Student: The target is FAD assembly factor SdhE from Hyphomicrobiales: MIASKAVSCGLDIRRRRIFFRAWHRGIREMDLIFGRYANTHIARLDSKQLDELEYIMSFEDRDLLSWIIGEVKTPNNVDTPIFRDILAYRAGFYLINDRIL

The starting nanobody, numbered sequentially, is: DVQLVESGGGLVQPGGSLRLSCAASGFAFSYYRMGWFRQAPGKEREFIGAIDPPGDRTYYADSEQGRFTISRDNSKNTLYLQMNSLRPEDTAVYYCAKSAEASHDAPDEDPYDYWGQGTLVTVSS

Backbone model:
């Protein structure tokens, strides 16, 4: 578990809810994908980017994971700038820290 | 800031039609379920229906009798309510509303956190 209370400190209520939901998906792989992204990005996203992130996070974990790992083609309404940033962040994370899970 | 501005209300005779518009700004409109409500004098606000973010699914209150059609144009950040075969009991202030959270689907009880100022529709013979 790498969720950090220090990262959520000083966030407004909306960002704290998104941060909490990112780390509490209920599937460890999904917690890591969304939680790590949130650790780095949540404070810097603007309001419309938060809208988009919430939209992406509203999909079921099973579907999200299948799109993220490439087993199923990502639907056009999910293939958005935030979704692509999450993919890039995950890929870069594994390139640098492939022993961390 | 979130803004929702309804327009298109007015006086219409029974059997007439009106199209209401709701211009949205201050949020990413295309990621939110949008709803239409109305409030007749002395009554509680009544749900009419809602439309999912891509505009491909619509939901209507059980009391709706097929006279109203909800649509949206995400390229113009605009929500629509087409009302046909209007009756005096349709007289009300009509409100558009934004769902509280961005979501690809929403159950019927999803809260709405912003409403427009409303547009008055009067159906009178």

Tutor: All structures and binding effects here are computed predictions, not laboratory measurements.

Student: Is binding to the target worse or better with Y31L+G55F+S103L?

Tutor: Far worse, by prediction, with no reliable bound arrangement. Binder Y31, in CDR1, rests against target D51, E52 and Y55, and leucine removes its ring. Binder G55 in CDR2 and S103 in CDR3 make little or no contact, so added bulk there could also matter. The starting design remains our template.

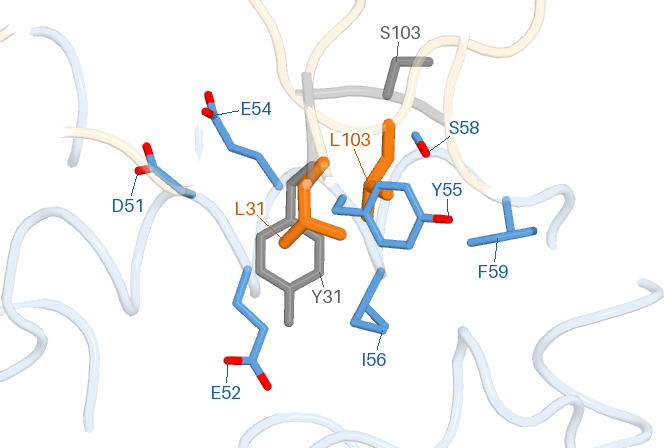
Y31L and S103L overlaid on the template's pose near target D51, Y55 and S58, with old side chains gray, new ones orange and target residues blue. Here and below, any dashes link polar atoms that lie close in one sampled model; a bond that most other predictions lack is treated as absent in the text.

Student: I'm tempted to drop Y31F+Y32F. Would I miss a better binder?

Tutor: Yes, it is predicted to bind better and becomes the template. Both CDR1 rings lose their hydroxyls. F31 keeps target E52 and Y55 and trades D51 for T80. F32 still lies against target D51 but gives up hydrogen bonds to it and R14, while binder A102 loses target E54. Ring packing may matter more here than those bonds.

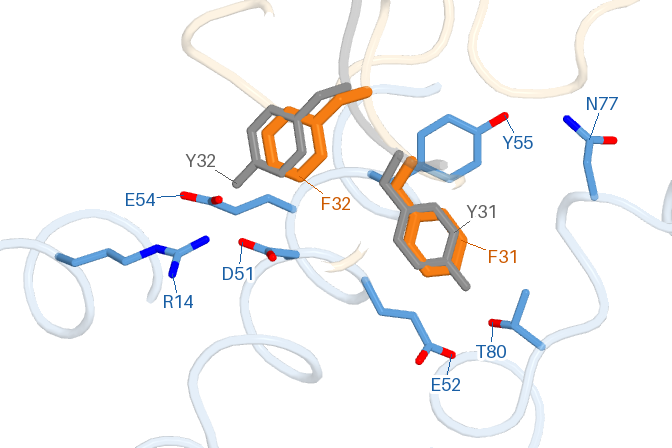
Y31F and Y32F beside target R14, D51, E52, Y55 and T80.

Student: Is A102P+H104Y bad news for binding?

Tutor: Yes, predicted binding suffers greatly, and no convincing complex forms. In CDR3, A102 touches target D51 and Y55, while H104 nestles against target Y55, S58 and F59, its backbone hydrogen-bonding to S58. Proline restricts the backbone and tyrosine needs more room, but their effects can't be separated here.

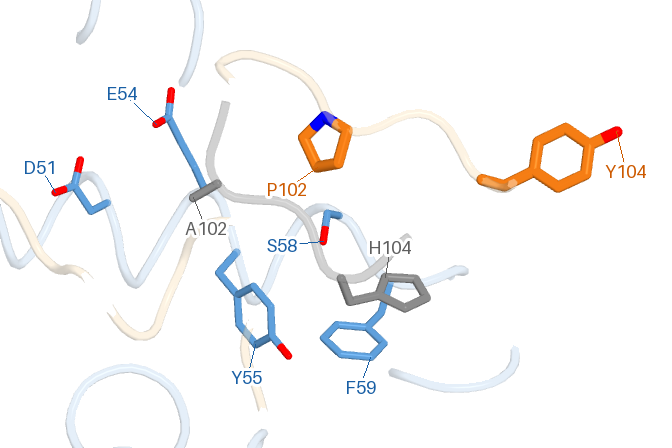
A102P and H104Y on the template's pose, near target D51, Y55, S58 and F59.

Student: What is the expected outcome of S30Q+S103R?

Tutor: Probably improved binding, so this becomes the template. Binder S103 only grazes target Y55 and S58, whereas the longer arginine settles against S58. Binder position 30 has no stable contact either way. The new packing may help, though neither mutation is tested alone.

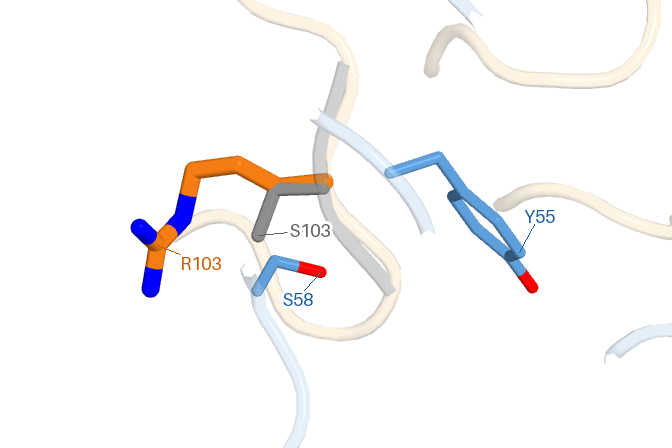
S103R beside target Y55 and S58.

Student: Briefly, how does F27Q+F31W+F32Y change binding?

Tutor: It sharply erodes predicted binding, leaving no dependable pose. Binder F27 loses a ring that skims target K48 and D51, and position 32 regains its hydroxyl. Tryptophan may be too large for F31's place against target E52, Y55 and T80.

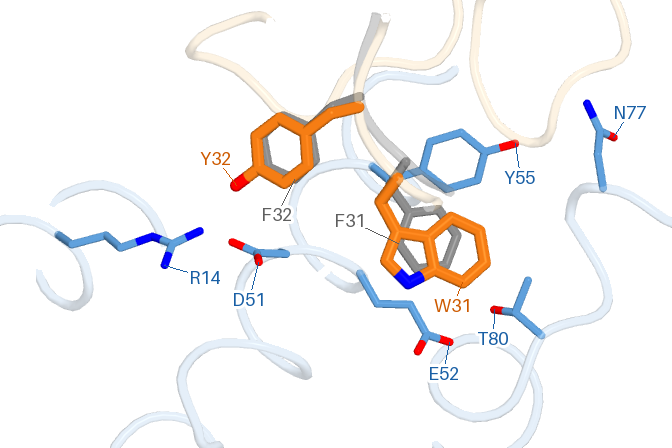
F31W and F32Y beside target D51, E52, Y55 and T80.

Student: Does F32Y+R103S give stronger binding than the template?

Tutor: No, modelled binding weakens. Y32 recovers a hydrogen bond to target D51, and binder E101 gains a salt bridge to target R17, but serine gives up arginine's packing against target S58. Extra polar contacts don't guarantee improvement, perhaps because those groups must first shed water.

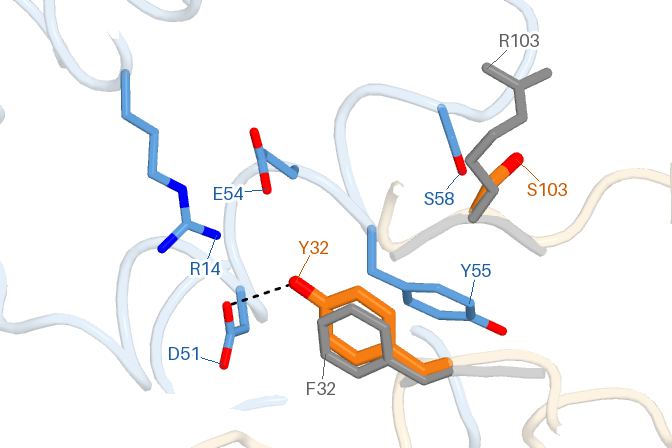
F32Y and R103S beside target R14, D51, Y55 and S58.

Student: Is binding worse or better with G26P+A102F?

Tutor: Much worse in the prediction, which can't place the binder reliably. Phenylalanine may overfill A102's spot against target D51 and Y55. Alternatively, proline may distort CDR1 where the flexible G26 brushes target K48.

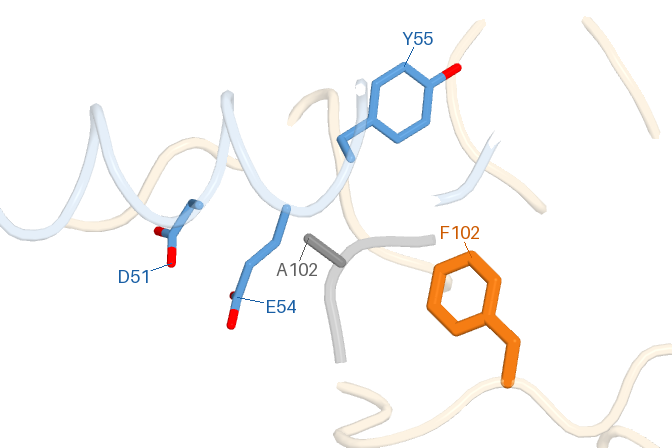
A102F on the template's pose, near target D51, E54 and Y55.

Student: Would dropping A28D+H104I mean missing a better binder?

Tutor: No, drop it; computed binding falls steeply, with no clear pose. Binder A28 lies against target K48 and D51, its backbone hydrogen-bonded to D51, so aspartate would put like charges together. Isoleucine also lacks the ring nitrogens that let H104 hydrogen-bond to the backbone of target S58.

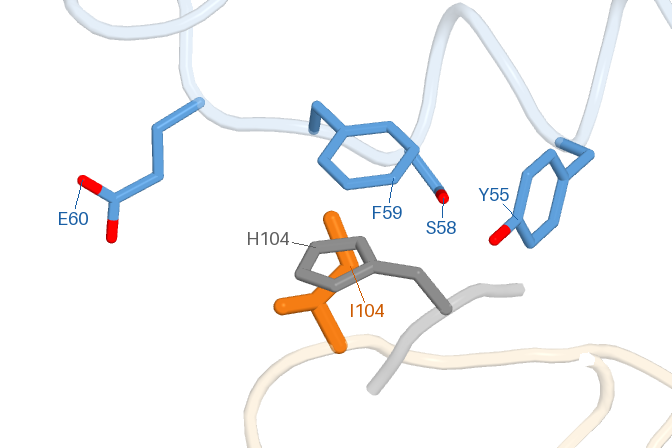
H104I on the template's pose, near target Y55, S58 and F59.

Student: Frankly, is F27I+F32W+A102V bad news?

Tutor: Yes, binding is expected to suffer badly, and no credible complex emerges. Binder F32 and A102 both press against target D51, which F27 also brushes. Enlarging both may crowd that helix.

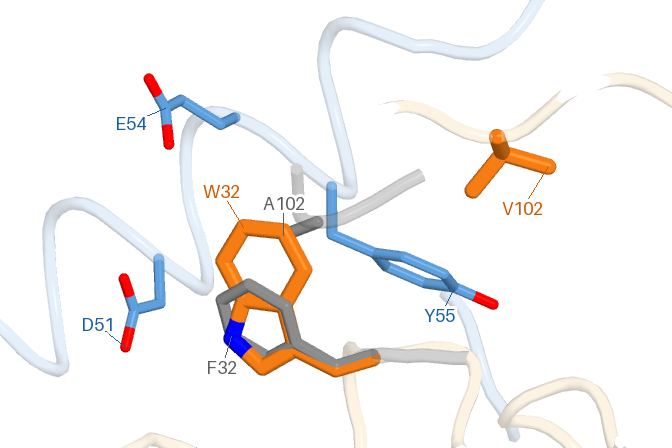
A102V and F32W on the template's pose, near target D51, E54 and Y55.

Student: What should I expect from A102P+R103S+P111D?

Tutor: Better predicted binding, making this the template. P102 keeps target D51 and Y55 and adds E54, although binder E101 now sits near that like charge. S103 only grazes the target, and binder position 111 has no stable contact before or after. Proline may fit snugly and steady CDR3, but it also appears in the poor A102P+H104Y variant, so its companions matter.

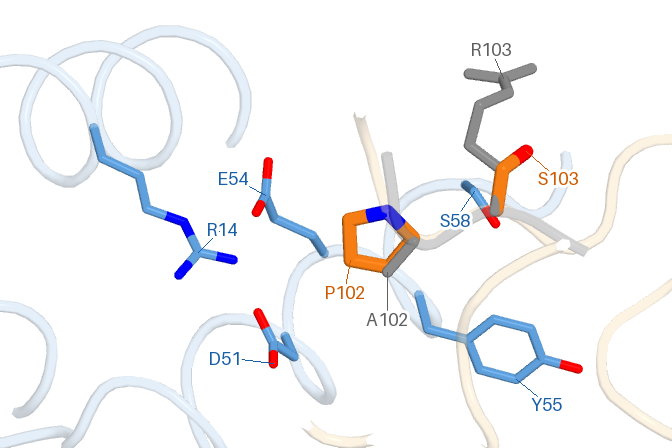
A102P and R103S beside target D51, E54, Y55 and S58.

Student: What does E101T+H104Y do to binding?

Tutor: It lowers predicted binding. Threonine escapes the like charge of target E54 but forfeits E101's salt bridges to target R17 and R21. Y104 retains target Y55 and F59 and its own backbone's bond to S58, yet loses histidine's packing and side-chain hydrogen bond with that serine. Either loss could be responsible.

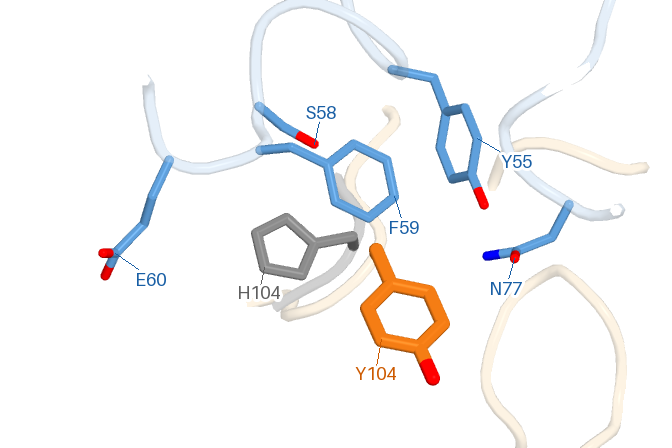
H104Y beside target Y55, S58 and F59.

Student: Does P54L+E101T+H104Y bind more strongly than the template?

Tutor: No, modelled binding is far weaker. It repeats the previous variant's losses, so the further decline points to P54L in CDR2. Proline and leucine both touch target N77, so the contacts don't explain it. Proline's rigidity may support the loop.

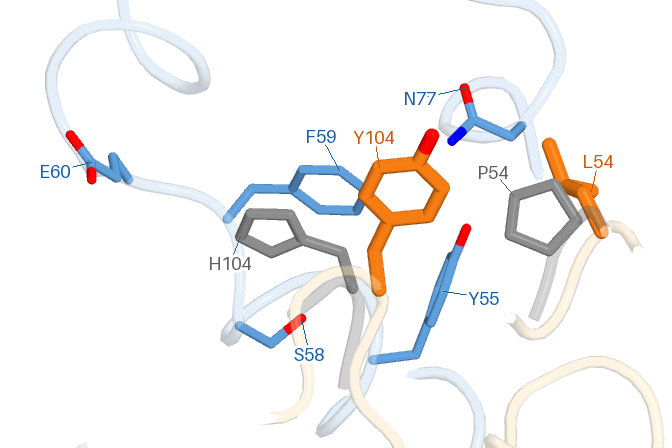
H104Y and P54L beside target Y55, S58, F59 and N77.

Student: Worse or better with F27Y+F32G?

Tutor: Far worse, as predicted here, with no settled pose. Glycine removes the ring that F32 lays against target D51 and may loosen CDR1. Tyrosine adds a hydroxyl where F27 only skims target K48 and D51, and its share is unclear.

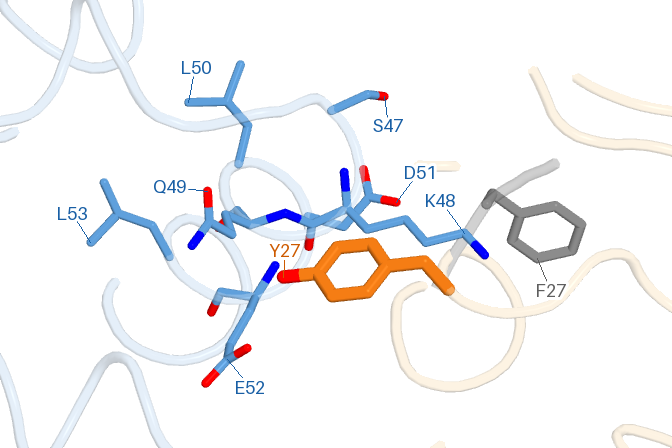
F27Y on the template's pose, near target K48, D51 and E52.

Student: If I drop A28S+P54N, do I lose a better binder?

Tutor: No, predicted binding declines. S28 adds a hydrogen bond to target D51 but loses alanine's contact with target K48, and binder F31 exchanges target T80 for D51. N54 still touches target N77. Shifted CDR1 packing or a looser CDR2 could outweigh the new bond.

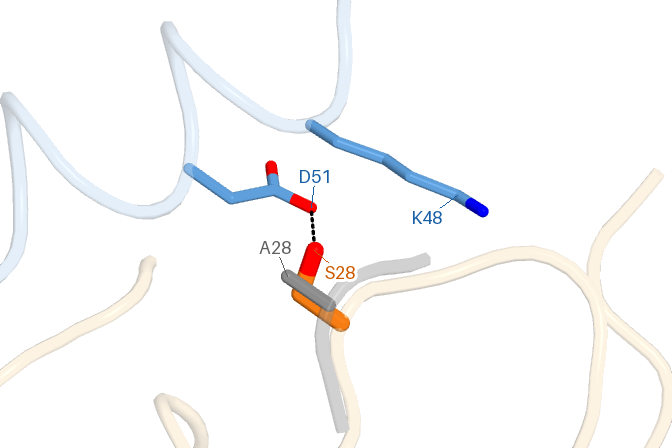
A28S beside target K48 and D51.

Student: Is F27W+F32H bad news for binding?

Tutor: Yes, computed binding suffers heavily. W27 still skims target K48 and D51, and H32 still rests on D51, so the contacts offer no explanation.

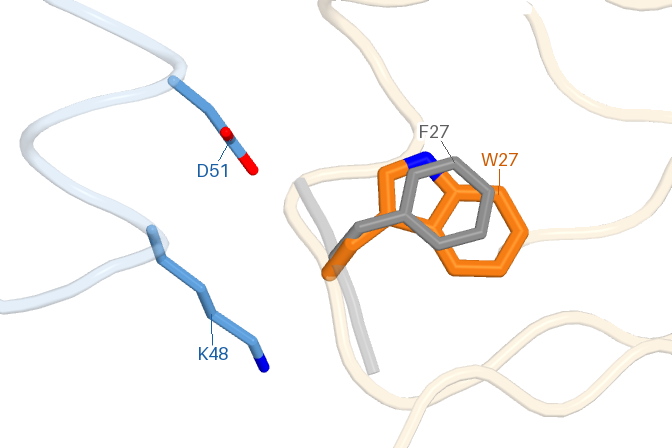
F27W beside target K48 and D51.

Student: What is the expected outcome of F31R+S103L+H104L?

Tutor: Probably greatly diminished binding, with no trustworthy pose. Arginine might seem suited to target E52, but this variant removes both the F31 and H104 rings from target Y55, along with histidine's side-chain hydrogen bond. Leucine at binder position 103 also adds bulk nearby.

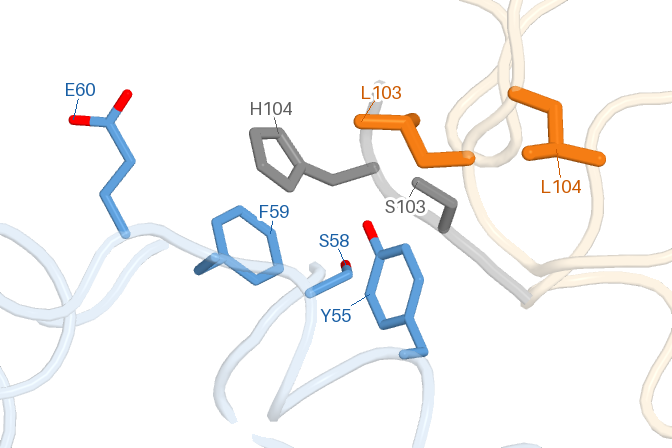
H104L and S103L on the template's pose, near target Y55, S58 and F59.

Student: How does E101D+P102R+H104V change binding?

Tutor: It severely erodes predicted binding, and the binder finds no definite placement. Aspartate may be too short to reach target R17 and R21, arginine may crowd P102's site, and valine can't reproduce histidine's side-chain bond to target S58. Any of these could contribute.

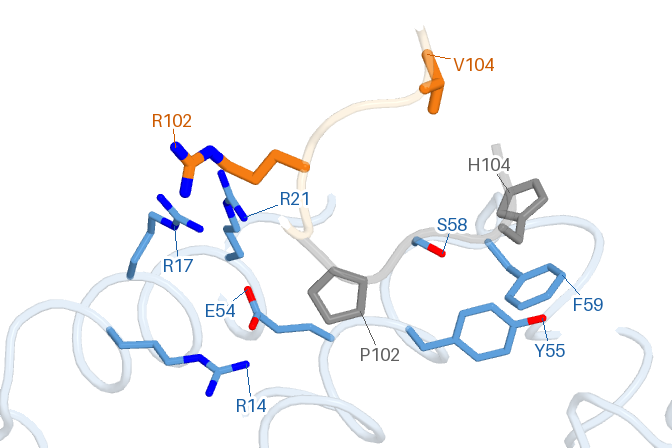
P102R and H104V on the template's pose, near target R17, R21, E54, Y55 and S58.

Student: Does A28L+F31L bring stronger binding than the template?

Tutor: No, modelled binding weakens drastically, without a reliable complex. Leucine may be too large for A28's place beside target K48 and D51, and a poor substitute for F31's flat ring against target E52, Y55 and T80.

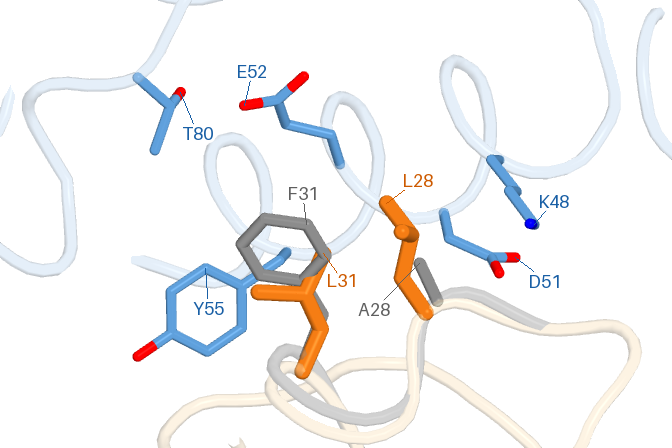
A28L and F31L on the template's pose, near target K48, D51, E52, Y55 and T80.

Student: Which design ranks best overall?

Tutor: The template carrying S30Q+Y31F+Y32F+A102P+P111D, which is predicted to bind far better than the start: DVQLVESGGGLVQPGGSLRLSCAASGFAFQFFRMGWFRQAPGKEREFIGAIDPPGDRTYYADSEQGRFTISRDNSKNTLYLQMNSLRPEDTAVYYCAKSAEPSHDAPDEDDYDYWGQGTLVTVSS

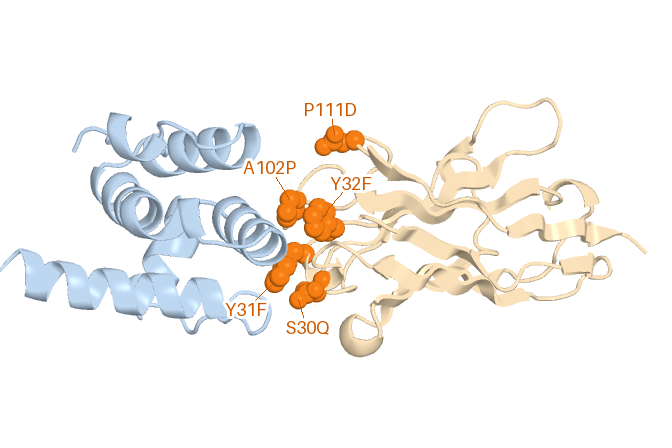
The whole final complex, with the target pale blue, the binder pale orange and side chains that differ from the start as orange spheres.

Student: What does this target want from a binder?

Tutor: The predictions favor close packing around target D51 and Y55. In CDR1, that means a small alanine at 28, its backbone bonded to target D51, and phenylalanines at 31 and 32. In CDR2, P53 and P54 meet target Y55 and N77, respectively. In CDR3, they favor glutamate at 101 for target R17 and R21, a compact proline at 102, and histidine at 104, which packs against target Y55 and F59 while hydrogen-bonding to S58.

They disfavor variants with bulky residues at binder positions 28 or 102, lost or enlarged rings at 31 and 32, or replacements for P54 or H104. Extra hydrogen bonds to target D51 bring no evident benefit. Because the mutations come in groups, most of these single-position preferences remain inferences.